Student: What is the target?

Tutor: A methylated-DNA--[protein]-cysteine S-methyltransferase, a DNA repair enzyme, from Alphaproteobacteria.

Student: Its sequence is: MNTIYNNTCIVKTKIGNFLIEIKNNKISKIFPTNTNETLPVKVAVFRLVKKEINFFLEGKITDFSFSTLLEGTNFQKKVWAIIKKIKYGKTSSYLDIANKINSSPRAVGRACSKNKCLFIVPCHRVIYSNGSIGEYVLGNNIKRYLLKMEKN

The starting 90-residue minibinder is: MRFEFSGSGGSAREREILSELLEAFLEYLEELRERRRSGELRDDGFIRFLVSQFMDLALSVVEKHFGRDAAEELRSIMRREARRFYRSLR

Computed backbone of the complex, before any changes:
């Protein structure tokens, strides 16, 4: 049974609270918030999204079962599409991504900073060519945690 | 609470995830019961729809990560728990 969901909630995870937005049964946002958890009983999908995020953060799964609806500029969507292909445990550089779309590392970095769908669009897997980790929406400590977790 | 799964999903990680999904299901059923008792959820048909929706989504998660056999094992257990839950609403 396919029910269309256009709704939001806030879920608590092991690394903080996140606003989850769903449009047309696709996740359009996973984004940090300071607001307390709101987990509506009438929209079961949010409980499964919360569970999958926590499974990922615990290193128990390497991919997500939910589809995404990424909203942004054409350039941002090109960057995010490349980032989605970076496999669990692997990284790409800002420079390599920029070369693929005939752009600059700074422009790629700005698109990463606008990522509205964290984890599923794995911008934490994008680092500098020299191996330094760069910036991350959730801060560098969390980026280091995610990179280390994915390497086991 | 830990549930033992005997199907094709033999890894400890798989069994842990199946157990956690089943626990989340049971917690959801209990919340539905509480909301029915309070009068916030008055339509038992809608309650049945919500239960079915949770099961379908949980099974989709399991099938993605561990395959159809693991999902069918969880389905069997969830259906049994759902039947128990429906009887408790009477």
């Amino acid at each position: 049974m396919n029910t269309i969901y256009n709704n939001t909630c806030i879920v608590k995870t092991k690394i903080g609270n996140f606003l989850i937005e769903i449009k047309n049964n696709k996740i359009s946002k996973i984004f940090p918030t300071n607001t307390n958890e709101t987990l509506p009983v009438k929209v079961a999908v949010f409980r499964l999204v919360k569970k999958e995020i926590n499974f990922f953060l615990e290193g128990k799964i390497t991919d997500f079962s939910f589809s995404t609806l990424l909203e942004g500029t054409n350039f941002q969507k090109k960057v995010w599409a490349i980032i989605k292909k970076i496999k669990y445990g692997k990284t790409s550089s800002y420079l390599d991504i920029a070369n693929k779309i005939n752009s600059s590392p700074r422009a790629v970095g700005r698109a990463c900073s606008k990522n509205k769908c964290l984890f599923i669009v794995p911008c934490h897997r994008v680092i500098y060519s020299n191996g330094s980790i760069g910036e991350y929406v959730l801060g560098n400590n969390i980026k280091r945690y995610l990179l280390k977790m994915e390497k086991n | 609470m830990r549930f033992e799964f005997s199907g094709s999903g033999g890894s400890a990680r798989e069994r842990e995830i199946l157990s956690e999904l089943l626990e989340a299901f049971l917690e959801y059923l209990e919340e539905l019961r509480e909301r029915r008792r309070s009068g916030e959820l008055r339509d038992d048909g809608f309650i049945r729809f919500l239960v079915s929706q949770f099961m379908d989504l949980a099974l989709s998660v399991v099938e993605k990560h561990f395959g159809r056999d693991a999902a069918e094992e969880l389905r069997s257990i969830m259906r049994r728990e759902a039947r128990r839950f429906y009887r408790s609403l009477r």

Where do they meet?

Tutor: Two binder helices lie against the target helix bearing R47, L48, K51 and F55, and its flanking loops. All structures and outcomes here are computed, not measured.

Student: Binder Y28 touches target V41, A44 and R47 and hydrogen-bonds to V41's backbone. Does Y to K at position 28 make a better binder?

Tutor: No, a far worse one is predicted, with no reliable pose. Lysine probably fails to replace the ring's packing and brings positive charge near target R47.

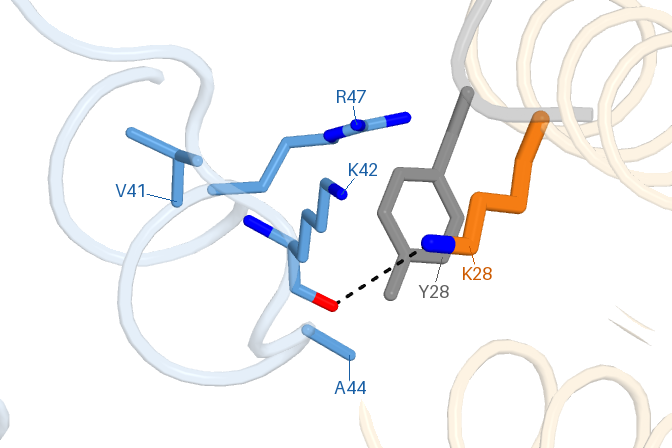
Y to K at position 28 near target V41, A44 and R47, with the old side chain gray, the new orange and target residues blue. The close-ups each come from a single predicted structure, whose polar contacts are dashed; the text goes by what most predictions agree on, which may be fewer bonds.

Student: The next trial has R to L at position 13, E to Y at 16, L to Y at 21 and E to F at 31. The originals touch target K60 (13, 16), K51 and F55 (21), and V41 and R47 (31). Does the grip weaken or strengthen?

Tutor: It weakens greatly in the prediction, leaving placement uncertain. Removing salt bridges to target K60 and R47 may contribute.

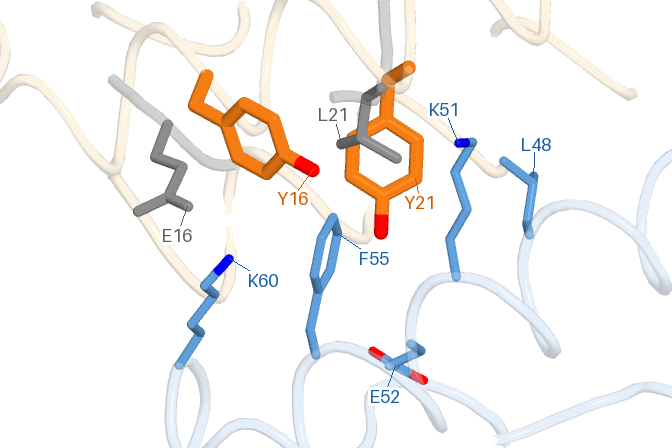
L to Y at 21 and E to Y at 16, near target F55 and K60.

Student: What is your estimate for A to G at position 24, E to F at 31, L to F at 32 and F to W at 54? The originals graze target K51 (24), pair with R47 (31), touch V41 (31, 32) and cover A44, R47 and L48 (54).

Tutor: Much weaker binding, by this estimate, and no dependable pose. Glycine could loosen the helix, or the larger rings could crowd the interface.

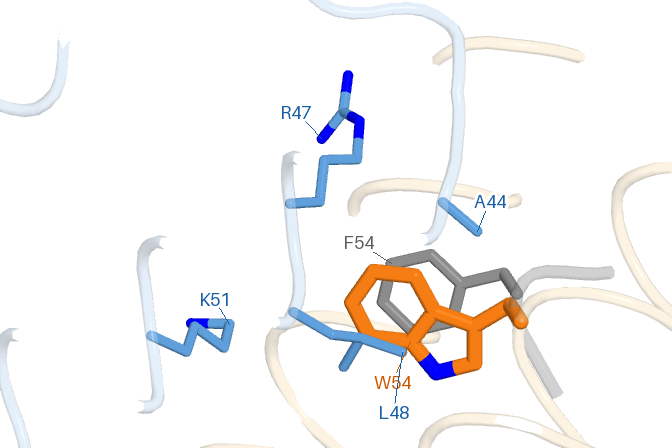
F to W at 54, near target A44, R47 and L48.

Student: Where do R to K at position 13, E to L at 20 and L to E at 21 land against the template, our best design so far? The originals meet target K60 (13, 20), F55 (20, 21) and K51 (21).

Tutor: Far below it, with no settled pose predicted. A charge against target F55 and a lost salt bridge to K60 are plausible costs.

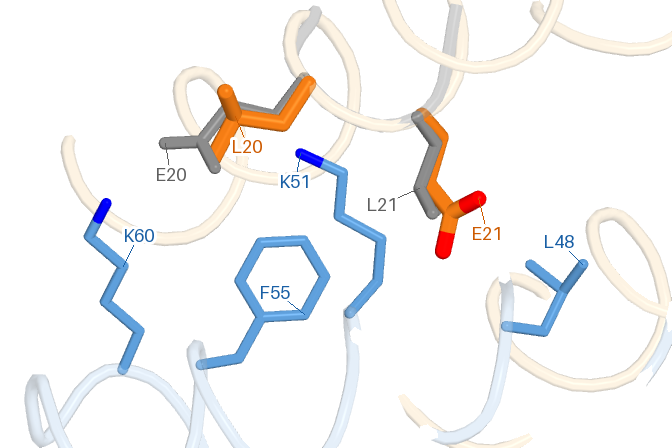
L to E at 21 and E to L at 20, overlaid on the earlier pose near target F55 and K60.

Student: Do E to D at position 20, L to F at 21, A to M at 58 and K to I at 64 improve binding? The originals touch target F55 and K60 (20), K51 and F55 (21), L48 faintly (58), and D63 and S65 (64).

Tutor: No, predicted binding worsens. Binder F21 and M58 pack against target L48, but the salt bridge to D63 goes, and binder Y28 and Q53 leave A44. The added bulk may disturb the fit.

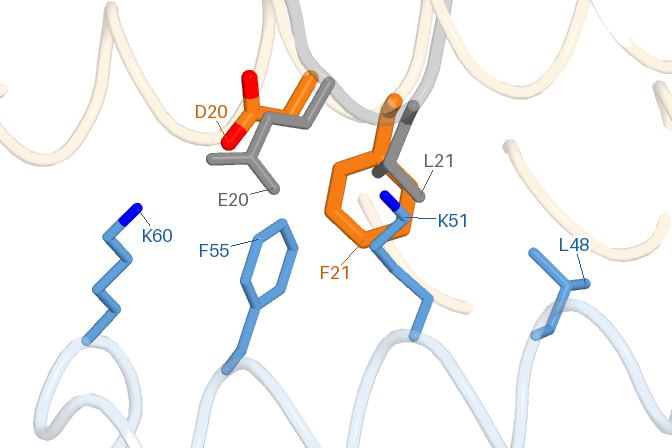
E to D at 20 and L to F at 21, near target L48, F55 and K60.

Student: How does the grip respond to R to K at position 13, I to V at 17 and Q to E at 53? The originals contact target K60 (13, 17), F55 (17), and Y5 and A44 (53).

Tutor: The modelled grip is essentially unchanged. Hydrogen bonds to target Y5 and V41 disappear, perhaps offset by binder K13 bonding to G59's backbone and binder E40 pairing with K42.

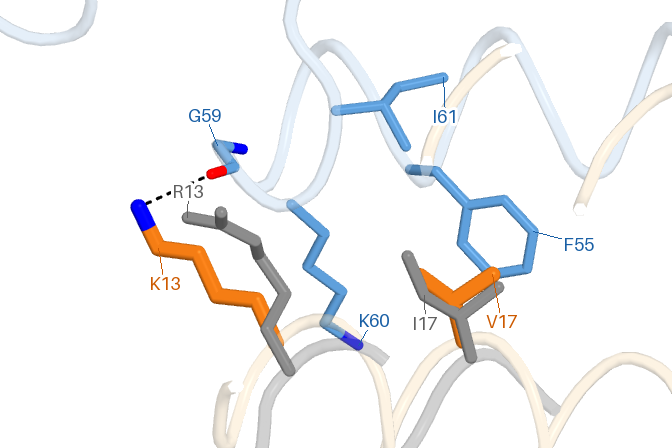
I to V at 17 and R to K at 13, near target F55, G59 and K60.

Student: What do you expect from E to Q at position 16, I to V at 17, F to Y at 46 and L to Q at 50? The originals pair with target K60 (16), touch F55 and K60 (17), and rest on K42 (46, 50).

Tutor: Stronger predicted binding, so this becomes the template. Binder Q50 hydrogen-bonds to target A44's backbone, and binder Y28 shifts its bonding from V41 to the K42 and A44 backbones. Satisfying those polar groups may outweigh losing the salt bridge at 16, though no substitution is isolated.

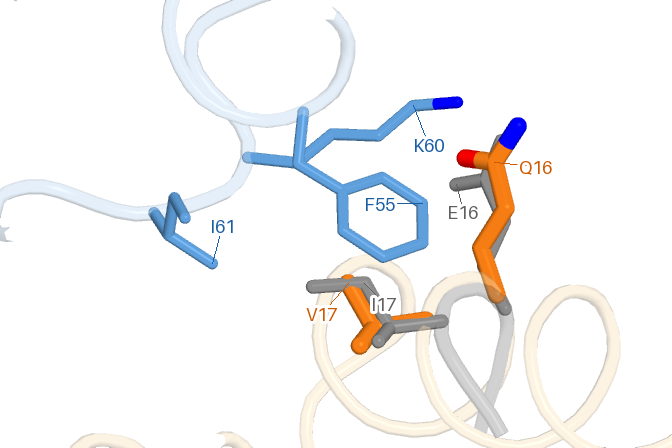
I to V at 17 and E to Q at 16, near target F55 and K60.

Student: Binder R13 lies against target K60. Where does R to K at position 13 land alone?

Tutor: On par in the prediction, so the template stays. Lysine trades that packing for a hydrogen bond to target G59's backbone, apparently an even exchange.

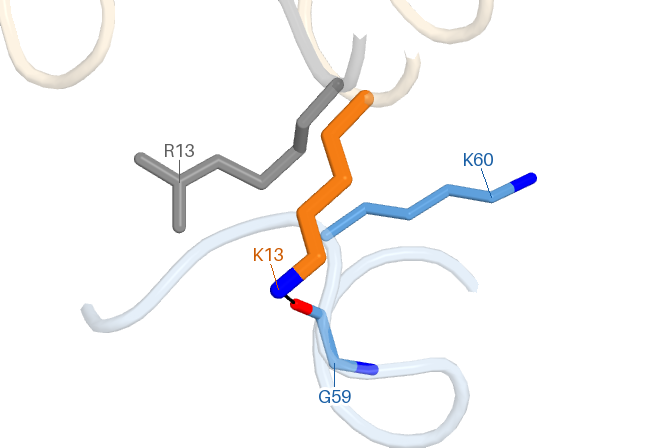
R to K at 13, near target G59 and K60.

Student: Binder F54 covers target A44, R47 and L48. Does F to M at position 54 help?

Tutor: No, predicted binding is far worse. Methionine keeps the same neighbors, so the contacts hardly explain it. A rigid ring may fill this space better than a flexible chain.

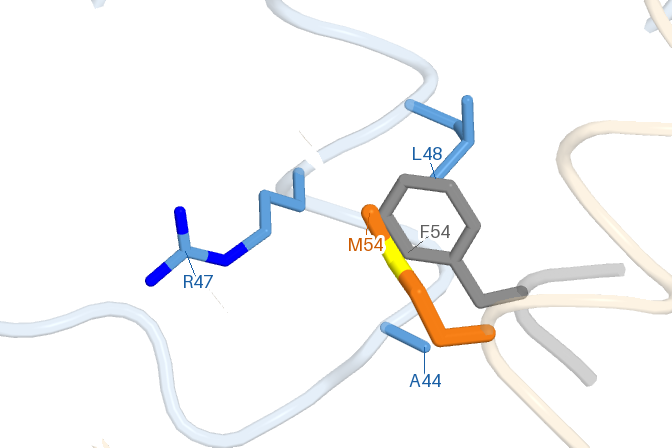
F to M at 54, near target A44, R47 and L48.

Student: Do E to D at position 20, A to D at 24 and V to I at 61 tighten or loosen the grip? Binder E20 pairs with target K51 and K60 and touches F55, A24 grazes K51, and V61 touches E52.

Tutor: They are predicted to tighten it, and all carry forward. Binder D20 keeps the bridge to target K51, D24 adds one to R47, and binder I61 reaches L48. Short acids seem to suit this basic face, though credit is shared.

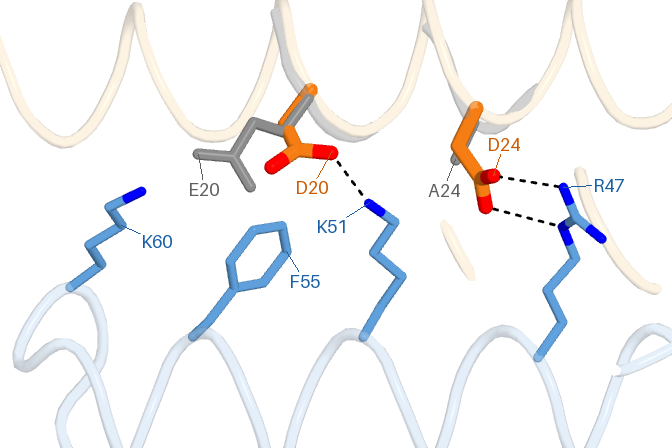
E to D at 20 and A to D at 24, near target R47 and K51.

Student: Your estimate for D to A at position 20, E to M at 31, Y to F at 46 and I to E at 61? The originals pair with target K51 (20) and R47 (31), graze V43 (46), and touch L48 and E52 (61).

Tutor: Binding weakens sharply, by this estimate, without a trustworthy pose. Stripping those acids while placing another beside target E52 probably spoils the charge match.

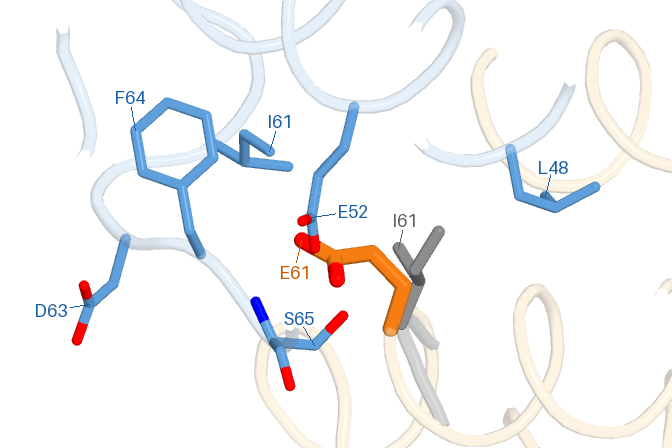
I to E at 61, overlaid on the earlier pose near target L48 and E52.

Student: Where do Q to K at position 16, R to Y at 35 and E to Y at 40 rank? The originals touch target K60 (16) and K42 (35), or pair with K42 (40).

Tutor: Below the template, as computed. Binder K16 loses steady contact, Y35 moves to target V41, and Y40 only brushes K42. The lost salt bridge may matter, as may binder Y28's lost bond to A44.

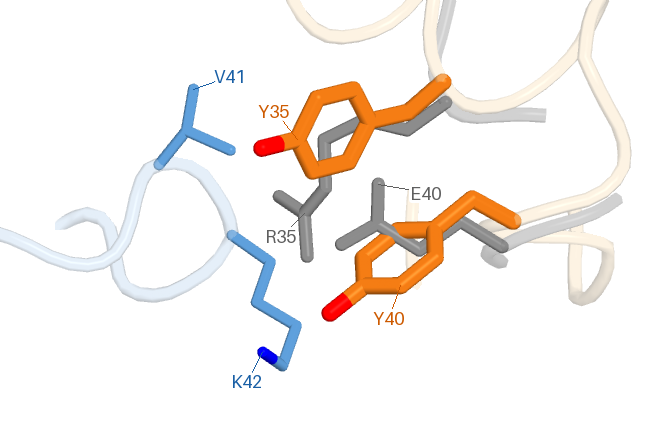
R to Y at 35 and E to Y at 40, near target V41 and K42.

Student: Do L to A at position 21, R to A at 35 and I to Y at 61 make a better binder? The originals touch target F55 (21), K42 (35), and L48 and E52 (61).

Tutor: No, a much worse one is predicted, and the pose shifts. Binder A21 and V17 lose target F55, while Y61 moves to F64 and S65. Alanine may be too small and tyrosine too large.

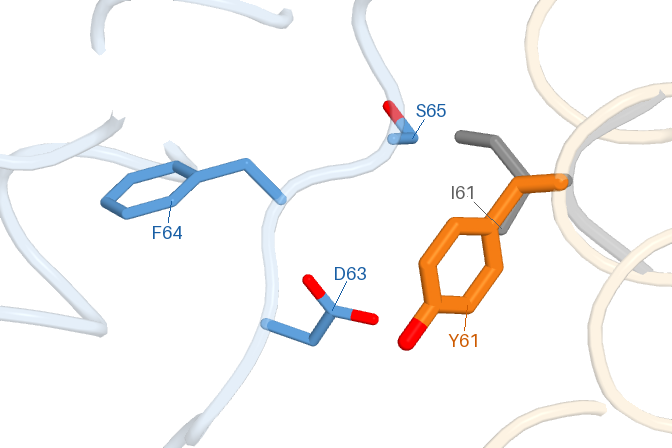
I to Y at 61 near target D63, F64 and S65, with the old binder overlaid on the new pose.

Student: Binder H65 touches target I61 and D63, bonding to D63's backbone. What does H to N at position 65 do to the grip?

Tutor: It strengthens the predicted grip and joins the template. Asparagine keeps those contacts and adds hydrogen bonds to target T62's backbone and side chain. Its compact amide seems to fit this loop, even though binder K64 loses its bridge to D63.

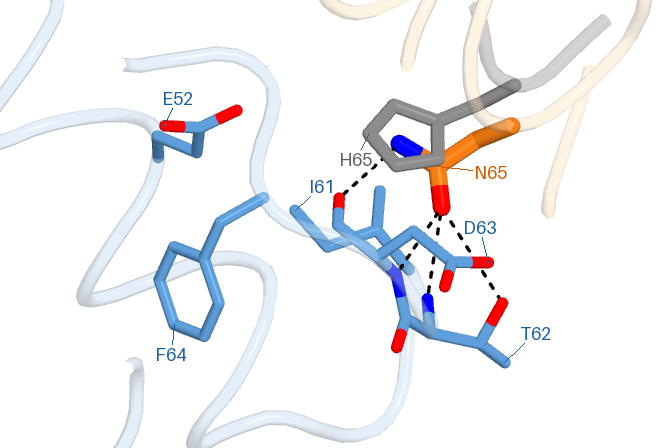
H to N at 65, near target I61, T62 and D63.

Student: What do you expect from Y to H at position 28, I to T at 61, K to R at 64 and N to Y at 65? The originals bond to target K42 and A44 (28), touch E52 (61), touch D63 and S65 (64), and bond to T62 and D63 (65).

Tutor: Far weaker predicted binding, with no convincing pose. Disrupting backbone hydrogen bonds at both ends of the site is a likely cause.

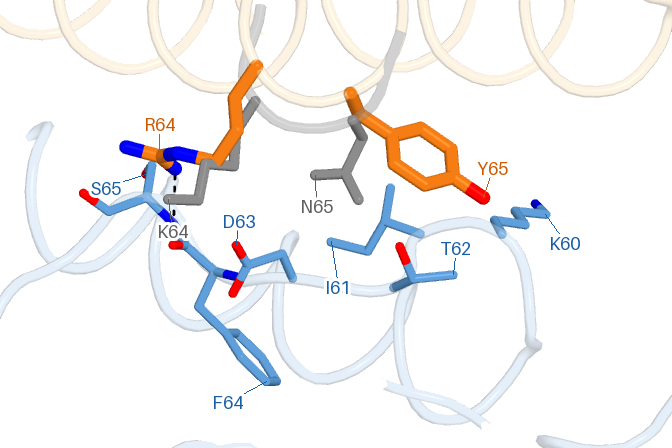
N to Y at 65 and K to R at 64, near target T62, D63 and S65.

Student: Where do E to D at position 27, Y to L at 28, R to M at 42 and Q to M at 50 land? Binder E27 grazes target R47, R42 has no steady contact, Y28 bonds to the K42 and A44 backbones, and Q50 to A44's.

Tutor: Below the template in the prediction. Binder L28 touches only target R47, and M50 packs on K42 and V43. Neither side chain can hydrogen-bond as before, and new backbone bonds from binder Y46 and Q53 apparently don't compensate.

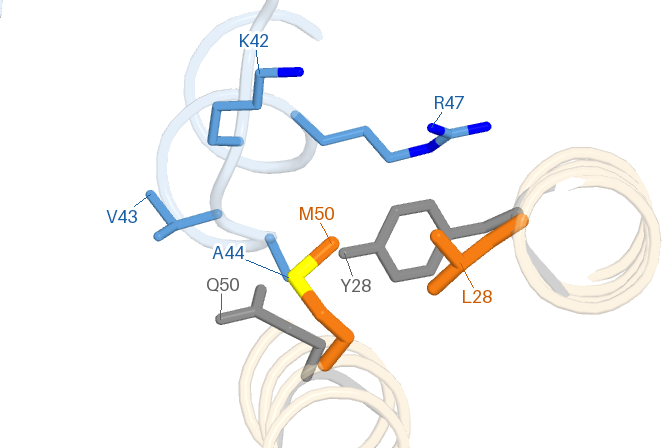
Y to L at 28 and Q to M at 50, near target K42, V43, A44 and R47.

Student: Which design is best overall?

Tutor: The template completed by H to N at position 65, predicted to bind far better than the start, with a confident interface: MRFEFSGSGGSARERQVLSDLLEDFLEYLEELRERRRSGELRDDGYIRFQVSQFMDLALSIVEKNFGRDAAEELRSIMRREARRFYRSLR

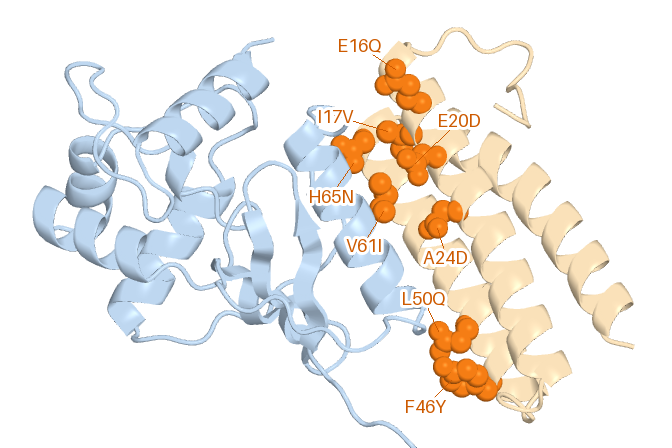
The final complex, with the target pale blue, the binder pale orange and changed side chains as orange spheres.

Student: What does this target want from a binder?

Tutor: The predictions favor hydrogen bonds to target backbone at both ends: binder Y28 and Q50 around K42 and A44, and binder N65 at T62 and D63. Between them, they favor phenylalanine at 54 over target R47 and L48, and aliphatic side chains at 17, 21, 57 and 61 along L48, E52 and F55. Binder acids at 20, 24, 31 and 40 complement target K51, R47 and K42.

Single substitutions argue against lysine at 28 and methionine at 54, while 13 accepts lysine or arginine. Less certainly, since these changes come in groups, the predictions disfavor removing those acids or putting charge or large rings at 21 and 61.